Interviewer: The target is a protein-tyrosine kinase from Alistipes, possibly just one domain of it, with this sequence: MKTEGHINITEEPTGHRTVEVKNVENIWLTDFEIARLFDVFVVAVTSNIRAIYKSEALNKYDTHSIKTTPDGGFLELYNMEMIAALAFRLRSPQARAFRRWLTLRPQSKTILIRIPDAEDAERTTVS

The starting minibinder is: MLDLEGMSREEMREVISEAAFKAFKEFLKENGLSPKKFSPYRFAEDIREHAEEMVEEIEEAAQ

Here is the predicted structure of the unmutated complex.
């Protein structure tokens, strides 16, 4: 069964932000949708996309698509590779939550990242 | 698991930067989005800024 791509960042009643991501390969968003996801102005999104392509940090062919609409217009869509890269450039609580979630993921068996628990974090040495 | 005990601020930044880069690549790879040209050099400044934010968070939690 094909499954829909889904990404959302929500604030829990506790004040923590929860990141939900499903079927990453099927996630394609417009600049407006990315701006809403990370709660930033669209101009912040578009300017950073332009900077990322200019620096060649990502390849436009691999991360961008154009979808024509029935009325003859078009939508520019960006895949999860660009969305994740934007999270590292945007400054918002949502973008920070996504970056932390990505870095601290325990699910990947690939990278195990242990931040000391609350007591250990309070004793983290600054030297 | 990333163990930060005893590290200097600069060491934490480096370790977290490496972890973030690996996590980002693996996240894309797990989902079939393994970019051909993704490298630390092209993304280094962004990852370093993220690592600085995490170091600040750790230091704040230590108050």
């Amino acid at each position: 069964m094909k499954t829909e791509g889904h990404i959302n960042i929500t604030e829990e009643p506790t004040g923590h932000r929860t990141v939900e991501v499903k079927n990453v390969e099927n996630i394609w968003l417009t600049d407006f949708e990315i701006a809403r996801l990370f709660d930033v102005f669209v101009v912040a999104v578009t300017s950073n996309i332009r900077a990322i392509y200019k620096s060649e940090a990502l390849n436009k062919y691999d991360t961008h698509s154009i979808k024509t609409t029935p009325d003859g217009g078009f939508l520019e869509l960006y895949n999860m590779e660009m969305i994740a890269a934007l999270a590292f450039r945007l400054r918002s609580p949502q973008a920070r939550a996504f970056r932390r979630w990505l870095t601290l993921r325990p699910q990947s068996k690939t990278i195990l990242i242990r931040i000391p628990d609350a007591e250990d974090a309070e004793r983290t040495t600054v030297s | 698991m990333l163990d930060l005990e005893g590290m200097s601020r600069e060491e934490m930044r480096e370790v977290i930067s490496e972890a973030a880069f690996k996590a980002f690549k693996e996240f894309l790879k797990e989902n079939g989005l393994s970019p051909k040209k993704f490298s630390p050099y092209r993304f280094a400044e962004d990852i370093r800024e993220h690592a600085e934010e995490m170091v600040e968070e750790i230091e704040e939690a230590a108050q």

Designer: All structures here are predicted, and every effect on binding is inferred from how those modelled interfaces score, not from measurement.

Interviewer: The first step is R42K, in the binder's second helix. What happens?

Designer: It is predicted to be neutral. Arg42 rests against the target's Ala57. Lysine keeps that contact and the positive charge, and also meets Ser55, hydrogen bonding to its backbone. Elsewhere, the binder's Met1, Asp3 and Lys22 pick up the target's Leu112, Arg114 and Thr110, respectively. None of this yields an advantage, so the starting design remains the baseline.

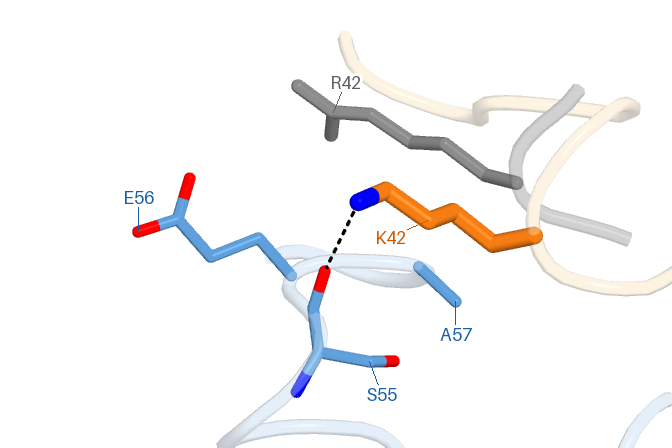
R42K beside target Ser55, Glu56 and Ala57, with the old side chain in gray, the new one in orange and target residues in blue. Dashes in these pictures mark polar contacts in a single prediction; the text follows the consensus of the predictions, so the two can differ.

Interviewer: What about K22A+R42K?

Designer: The calculation has no preference, and the baseline stays. Binder position 22, in the first helix, has no lasting partner as lysine or alanine, while Lys42 still lies against the target's Ala57. The binder's Asp3 pairs with Arg114 and its Phe38 reaches Leu58, but its Phe43 loses Phe88.

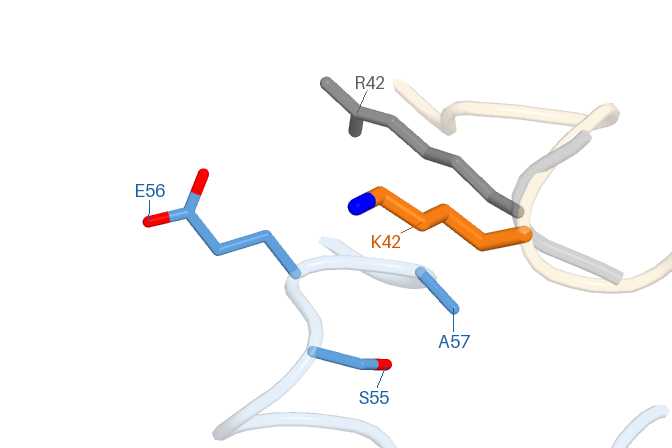
R42K with target Ser55, Glu56 and Ala57.

Interviewer: Next is R42I+I58D, both in the second helix.

Designer: The pair is level with the baseline by the score and is not kept. The shorter, uncharged Ile42 gives up the target's Ala57 and only grazes Ser55 and Arg89. Binder position 58 makes no consistent contact before or after. A positive charge at 42 therefore seems dispensable.

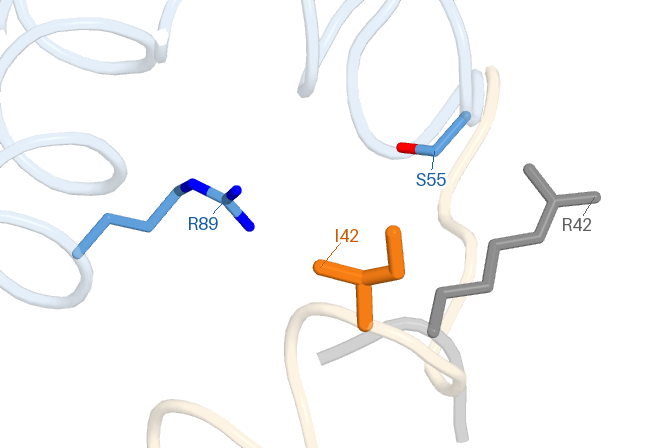
R42I near target Ser55 and Arg89, with the old binder overlaid on the new pose.

Interviewer: How does F24G, in the first helix, fare?

Designer: It is a poorer predicted binder, so it is dropped. Phe24 covers a hydrophobic patch formed by the target's Ala84, Ala85, Phe88 and Leu102, and with glycine the binder cannot be placed reliably. Removing the side chain altogether may leave that patch bare, and glycine's flexibility may also weaken the helix.

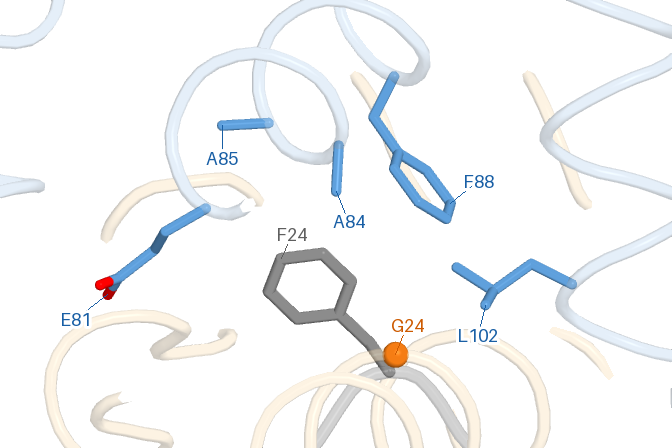
F24G facing target Ala84, Ala85, Phe88 and Leu102.

Interviewer: And L33I, in the loop following that helix?

Designer: It makes no real difference in silico. Leu33 sits against the target's Val24 and Glu25, whereas isoleucine, branching nearer the backbone, only brushes them and Met80 and Glu81. New contacts may compensate: binder Leu2 with Gln107, Ala23 with Pro106, and a salt bridge from Lys37 to Glu56. Leucine stays.

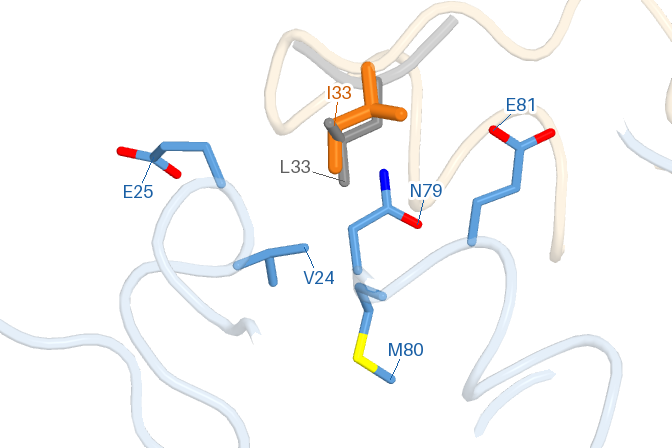
L33I among target Val24, Glu25, Met80 and Glu81.

Interviewer: What comes of E26D+E30S, both in the first helix?

Designer: Together they are predicted to be neutral and are not adopted. Glu26 loses its faint contact with the target's Thr110, and Glu30 its salt bridge to Arg105; neither shorter replacement finds a regular partner. The binder settles differently, with Lys37 meeting the target's Asn59 and Phe43 exchanging Phe88 for Ala57. The Arg105 bridge appears expendable in this combination.

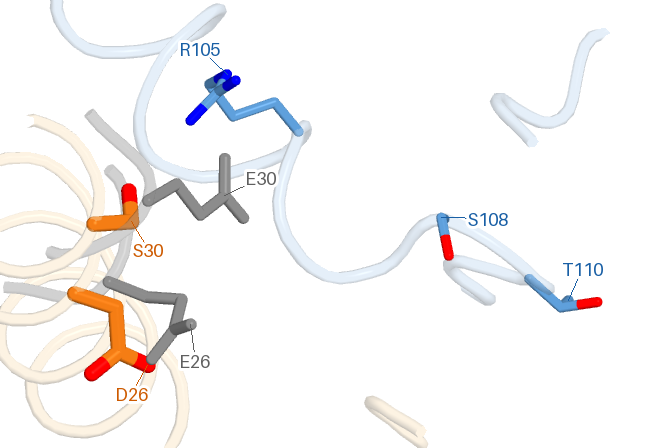
E26D and E30S near target Arg105, Ser108 and Thr110.

Interviewer: What does M1Q do at the binder's N-terminus?

Designer: It is neither favored nor disfavored by the calculation. Methionine has no stable hold on the target, and neither does the more polar glutamine. The binder's Ala19 gains a contact with the target's Ile111, but the baseline stands.

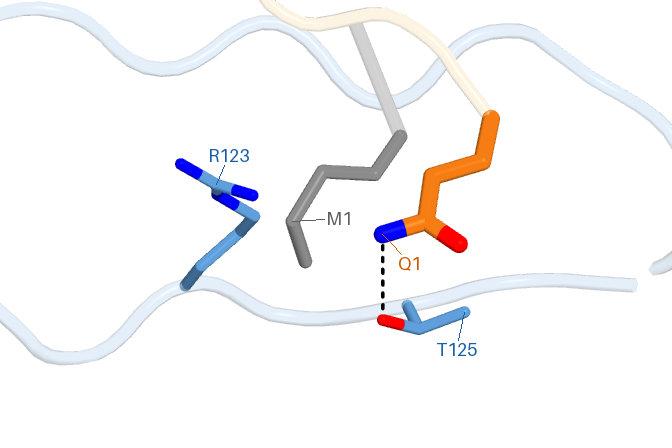
M1Q near target Arg123 and Thr125, with the old binder superimposed on the new pose.

Interviewer: And M1V at the same position?

Designer: That ties with the baseline by the score. Unlike methionine, valine does settle against the target's Leu112, a natural hydrophobic partner, and the binder's Ile58 meets Ile115. These peripheral contacts seem to count for little, and the change is left behind.

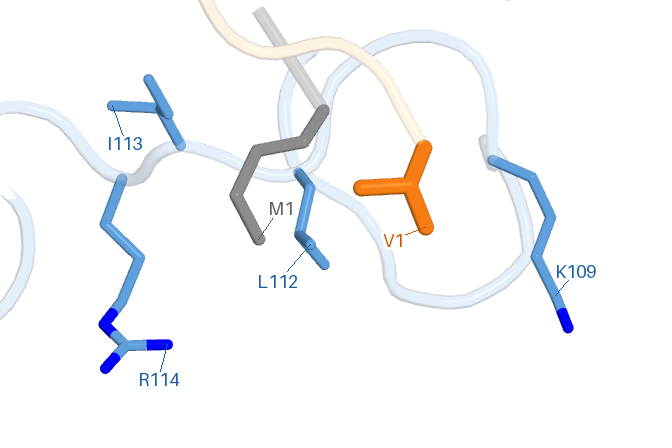
M1V with target Lys109, Leu112, Ile113 and Arg114.

Interviewer: The next step is E30L+H50W, one change in each helix.

Designer: This variant underperforms in silico and is discarded. In the baseline, Glu30 pairs with the target's Arg105, while His50 fits against Phe88 and Arg99 and hydrogen bonds to Thr103. Afterward, no dependable complex emerges. Leucine cannot form the salt bridge and tryptophan may be too bulky. Since E30S was tolerated, I suspect position 50, but this step cannot separate the two.

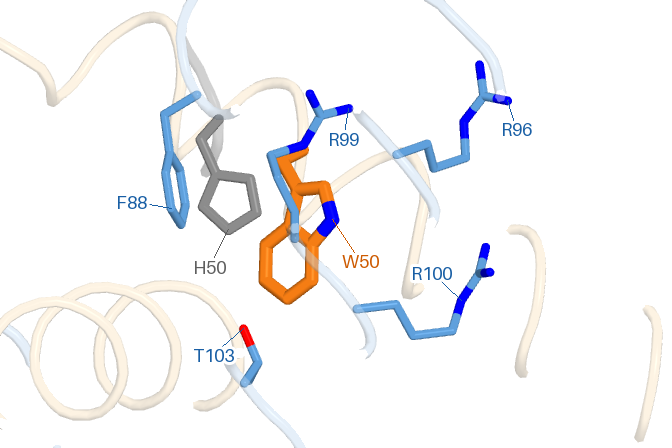
H50W among target Phe88, Arg96, Arg99, Arg100 and Thr103.

Interviewer: How about A23Y, in the first helix?

Designer: It is predicted to be deleterious. Ala23 lightly touches the target's Leu102 and Thr103, and with tyrosine the binder's placement becomes uncertain. A plausible reading is that the helix passes too close to the target here to accommodate an aromatic ring. Alanine stays.

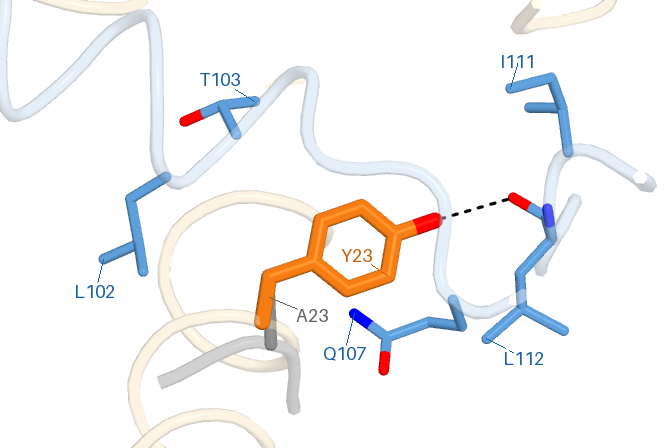
A23Y near target Leu102, Thr103, Gln107 and Ile111.

Interviewer: What about M7L, in the N-terminal loop?

Designer: The predicted binding is essentially unchanged, as is the baseline. One hydrophobic side chain replaces another, and neither engages the target consistently.

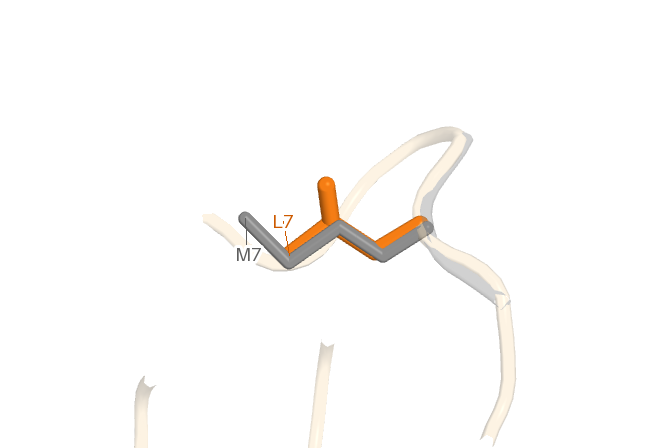
M7L with the old binder overlaid on the new pose and no target residue close enough to draw.

Interviewer: Now D46Y+A61I, both in the second helix.

Designer: The pair is inferior by the score and is set aside. Asp46 lies against the target's Phe88 and Arg89 and forms a salt bridge with the arginine, while Ala61 has no regular partner. The variant gives no trustworthy binding arrangement. Replacing that small acid with a bulky, neutral ring is the likelier cause, although a contribution from A61I cannot be excluded.

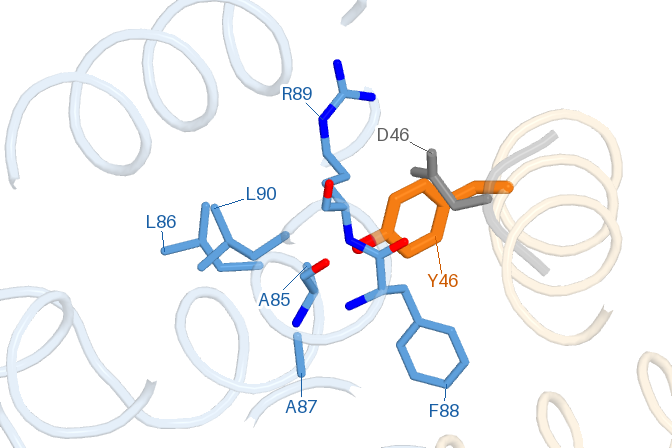
D46Y near target Ala85, Phe88 and Arg89, with the variant placed on the earlier design's pose.

Interviewer: What does A23L give?

Designer: A poorer predicted binder, which is not kept. In place of alanine's light contact with the target's Leu102 and Thr103, the model offers no convincing docking. Leucine is smaller than tyrosine, yet it too may crowd this spot. Extra hydrophobic bulk does not seem to suit it.

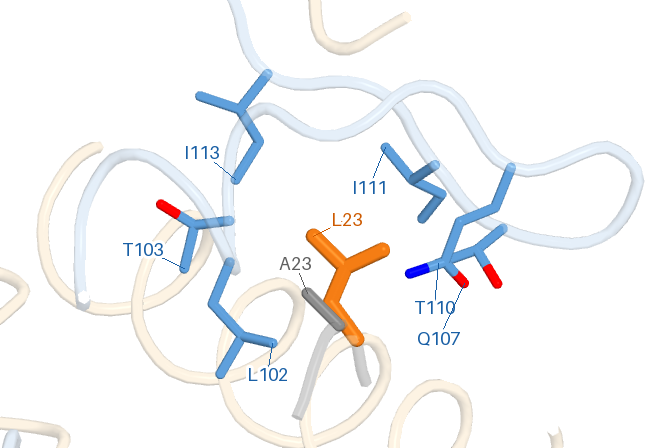
A23L near target Leu102, Thr103, Gln107 and Ile111.

Interviewer: And H50D by itself?

Designer: The calculation disfavors it, so histidine stays. His50 combines ring contacts to the target's Phe88 and Arg99 with a hydrogen bond to Thr103, and with aspartate the complex is no longer well defined. An acid might look attractive beside arginine, but it is shorter and has no ring. Together with the tryptophan variant, this suggests that the site needs something close to histidine in both size and chemistry.

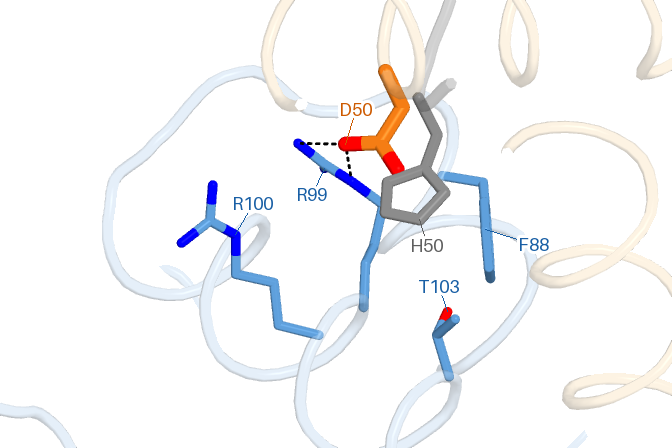
H50D facing target Phe88, Arg99, Arg100 and Thr103.

Interviewer: Next comes M1S+E26D.

Designer: This pair is superior by the score and becomes the baseline. Position 1 stays free of lasting contacts. Position 26 trades a glancing contact with the target's Thr110 for equally light ones with Arg105 and Lys109. An acid near two basic residues is chemically sensible, but such weak contacts do not really explain the gain. E26D was also neutral alongside E30S, so neither change can take the credit alone.

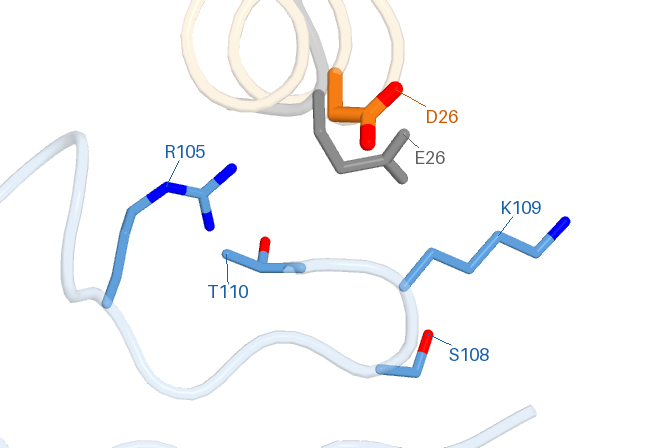
E26D near target Arg105, Ser108, Lys109 and Thr110.

Interviewer: On that baseline, what does L2I do?

Designer: It is predicted to be neutral and is not carried forward. Leu2, in the N-terminal loop, leans on the target's Ile111. Isoleucine loses that contact and the binder repositions, apparently without cost, which again suggests that this end contributes little.

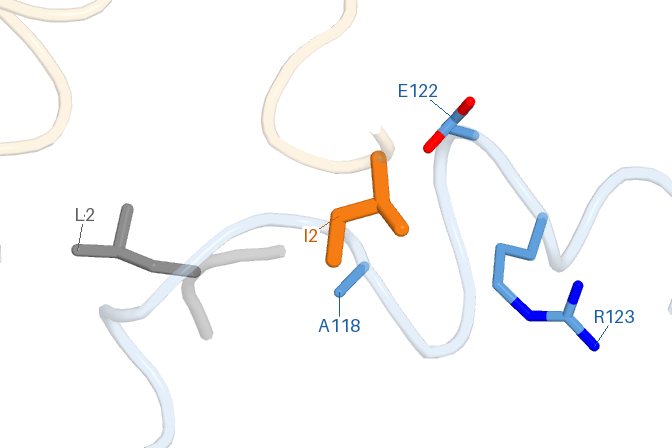
L2I near target Ala118, Glu122 and Arg123, with the old binder superimposed on the new pose.

Interviewer: What happens with A23N?

Designer: It outperforms the baseline in silico and replaces it. Ala23 only skims the target's Leu102, Thr103 and Arg105, whereas Asn23 hydrogen bonds to the backbone of Leu102 and Thr103. Those residues lie near the end of a target helix, where carbonyl groups are often available to an amide. Asparagine is not much smaller than leucine, so its hydrogen bonding probably matters as well as its compactness. The binder also moves, and its Phe24 loses contact with the target's Phe88.

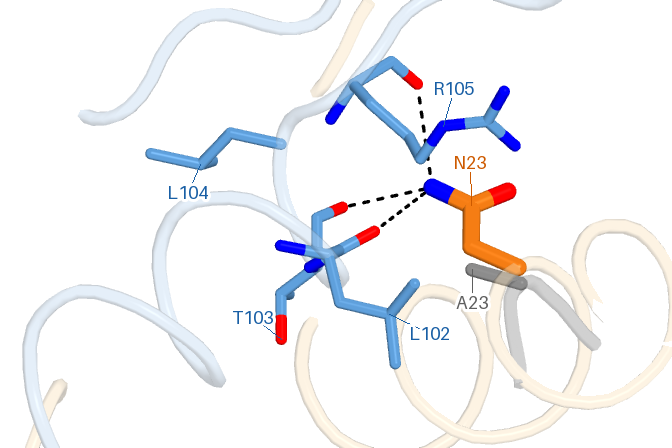
A23N beside target Leu102, Thr103, Leu104 and Arg105.

Interviewer: And F24T, with Asn23 in place?

Designer: It is strongly favored by the calculation and becomes the baseline. Phe24 sits against the target's Ala84, Ala85 and Leu102, while threonine makes only slight contact with Ala84, Phe88 and Leu102. The new contacts are elsewhere: binder Ala20 meets Phe88, Leu28 meets Met80, and Lys37 meets Leu58. Asn23 loses its bond to Leu102 but keeps the one to Thr103.

My inference is that removing the ring lets the surrounding surfaces fit together better, while threonine, unlike glycine, still partly fills the space. Glycine was tried in the starting design, though, so the benefit may depend on Asn23 or the other retained changes.

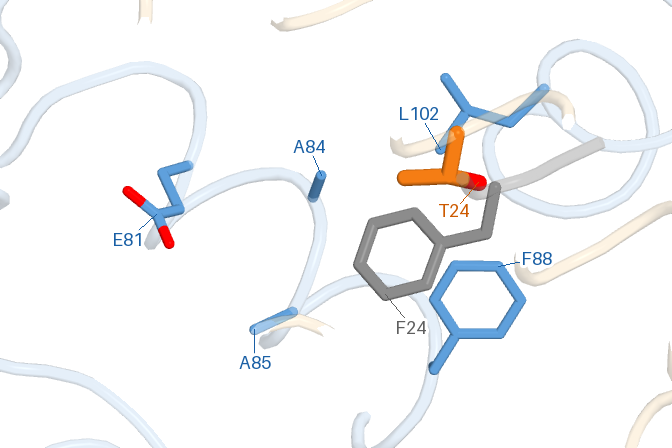
F24T facing target Ala84, Ala85, Phe88 and Leu102.

Interviewer: What about V15T, in the first helix?

Designer: It scores about the same, so valine stays. Threonine has a similar shape, with a hydroxyl replacing a methyl group, and neither residue has a persistent contact with the target.

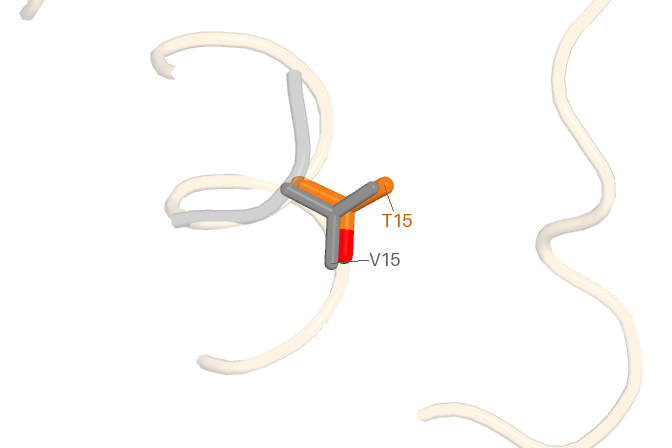
V15T, with no target residue near enough to be shown.

Interviewer: Which design comes out best overall?

Designer: The one carrying M1S+A23N+F24T+E26D. It is a far better predicted binder than the start, and its interface is modelled with confidence. Its sequence is: SLDLEGMSREEMREVISEAAFKNTKDFLKENGLSPKKFSPYRFAEDIREHAEEMVEEIEEAAQ

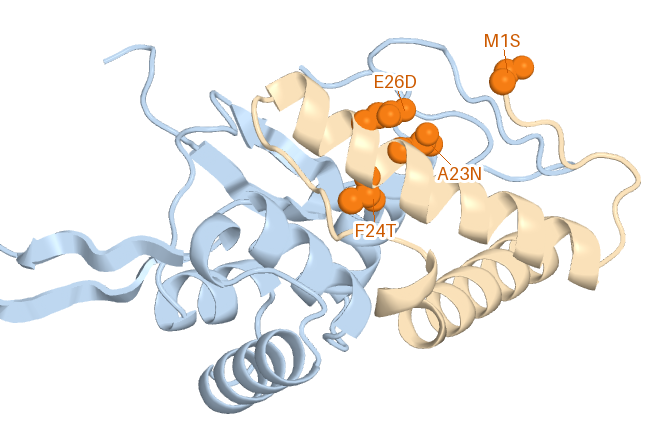
The whole final complex, with the target in pale blue, the binder in pale orange and the side chains that differ from the start as orange spheres.

Interviewer: What does this target want from a binder?

Designer: The predictions favor a hydrophobic center with well-placed polar groups around it. The target's Phe88 is surrounded by the binder's Ala20, Phe38, Asp46, Ile47 and His50. Binder Phe27 fits among the target's Val21, Val24, Met80, Trp101, Leu102 and Arg105. Leu28 and Leu33 also cover Met80, Phe43 covers Ala57, Leu58 and Ala85, and Met54 lies against Arg100, Thr103 and Leu104. Most of these binder positions were never varied, so their importance is inferred from the structure.

The target's arginines are met by acids: binder Asp46 pairs with Arg89, Glu53 with Arg99, Glu57 with Arg96 and Arg100, and Glu30 with Arg105, though that last bridge seems optional.

The clearest predicted preferences are asparagine at binder position 23 to bond with the backbone of the target's Thr103, a small threonine next to it at 24, and histidine at 50 to combine ring contacts with another hydrogen bond to Thr103. The calculations argue against leucine or tyrosine at 23, glycine at 24 and aspartate at 50, and less certainly against large aromatics at 46 and 50. Positions 1, 2, 7, 15 and 42 tolerate the substitutions tried. Here, predicted binding follows how well the surfaces fit together more than how many contacts any one side chain makes.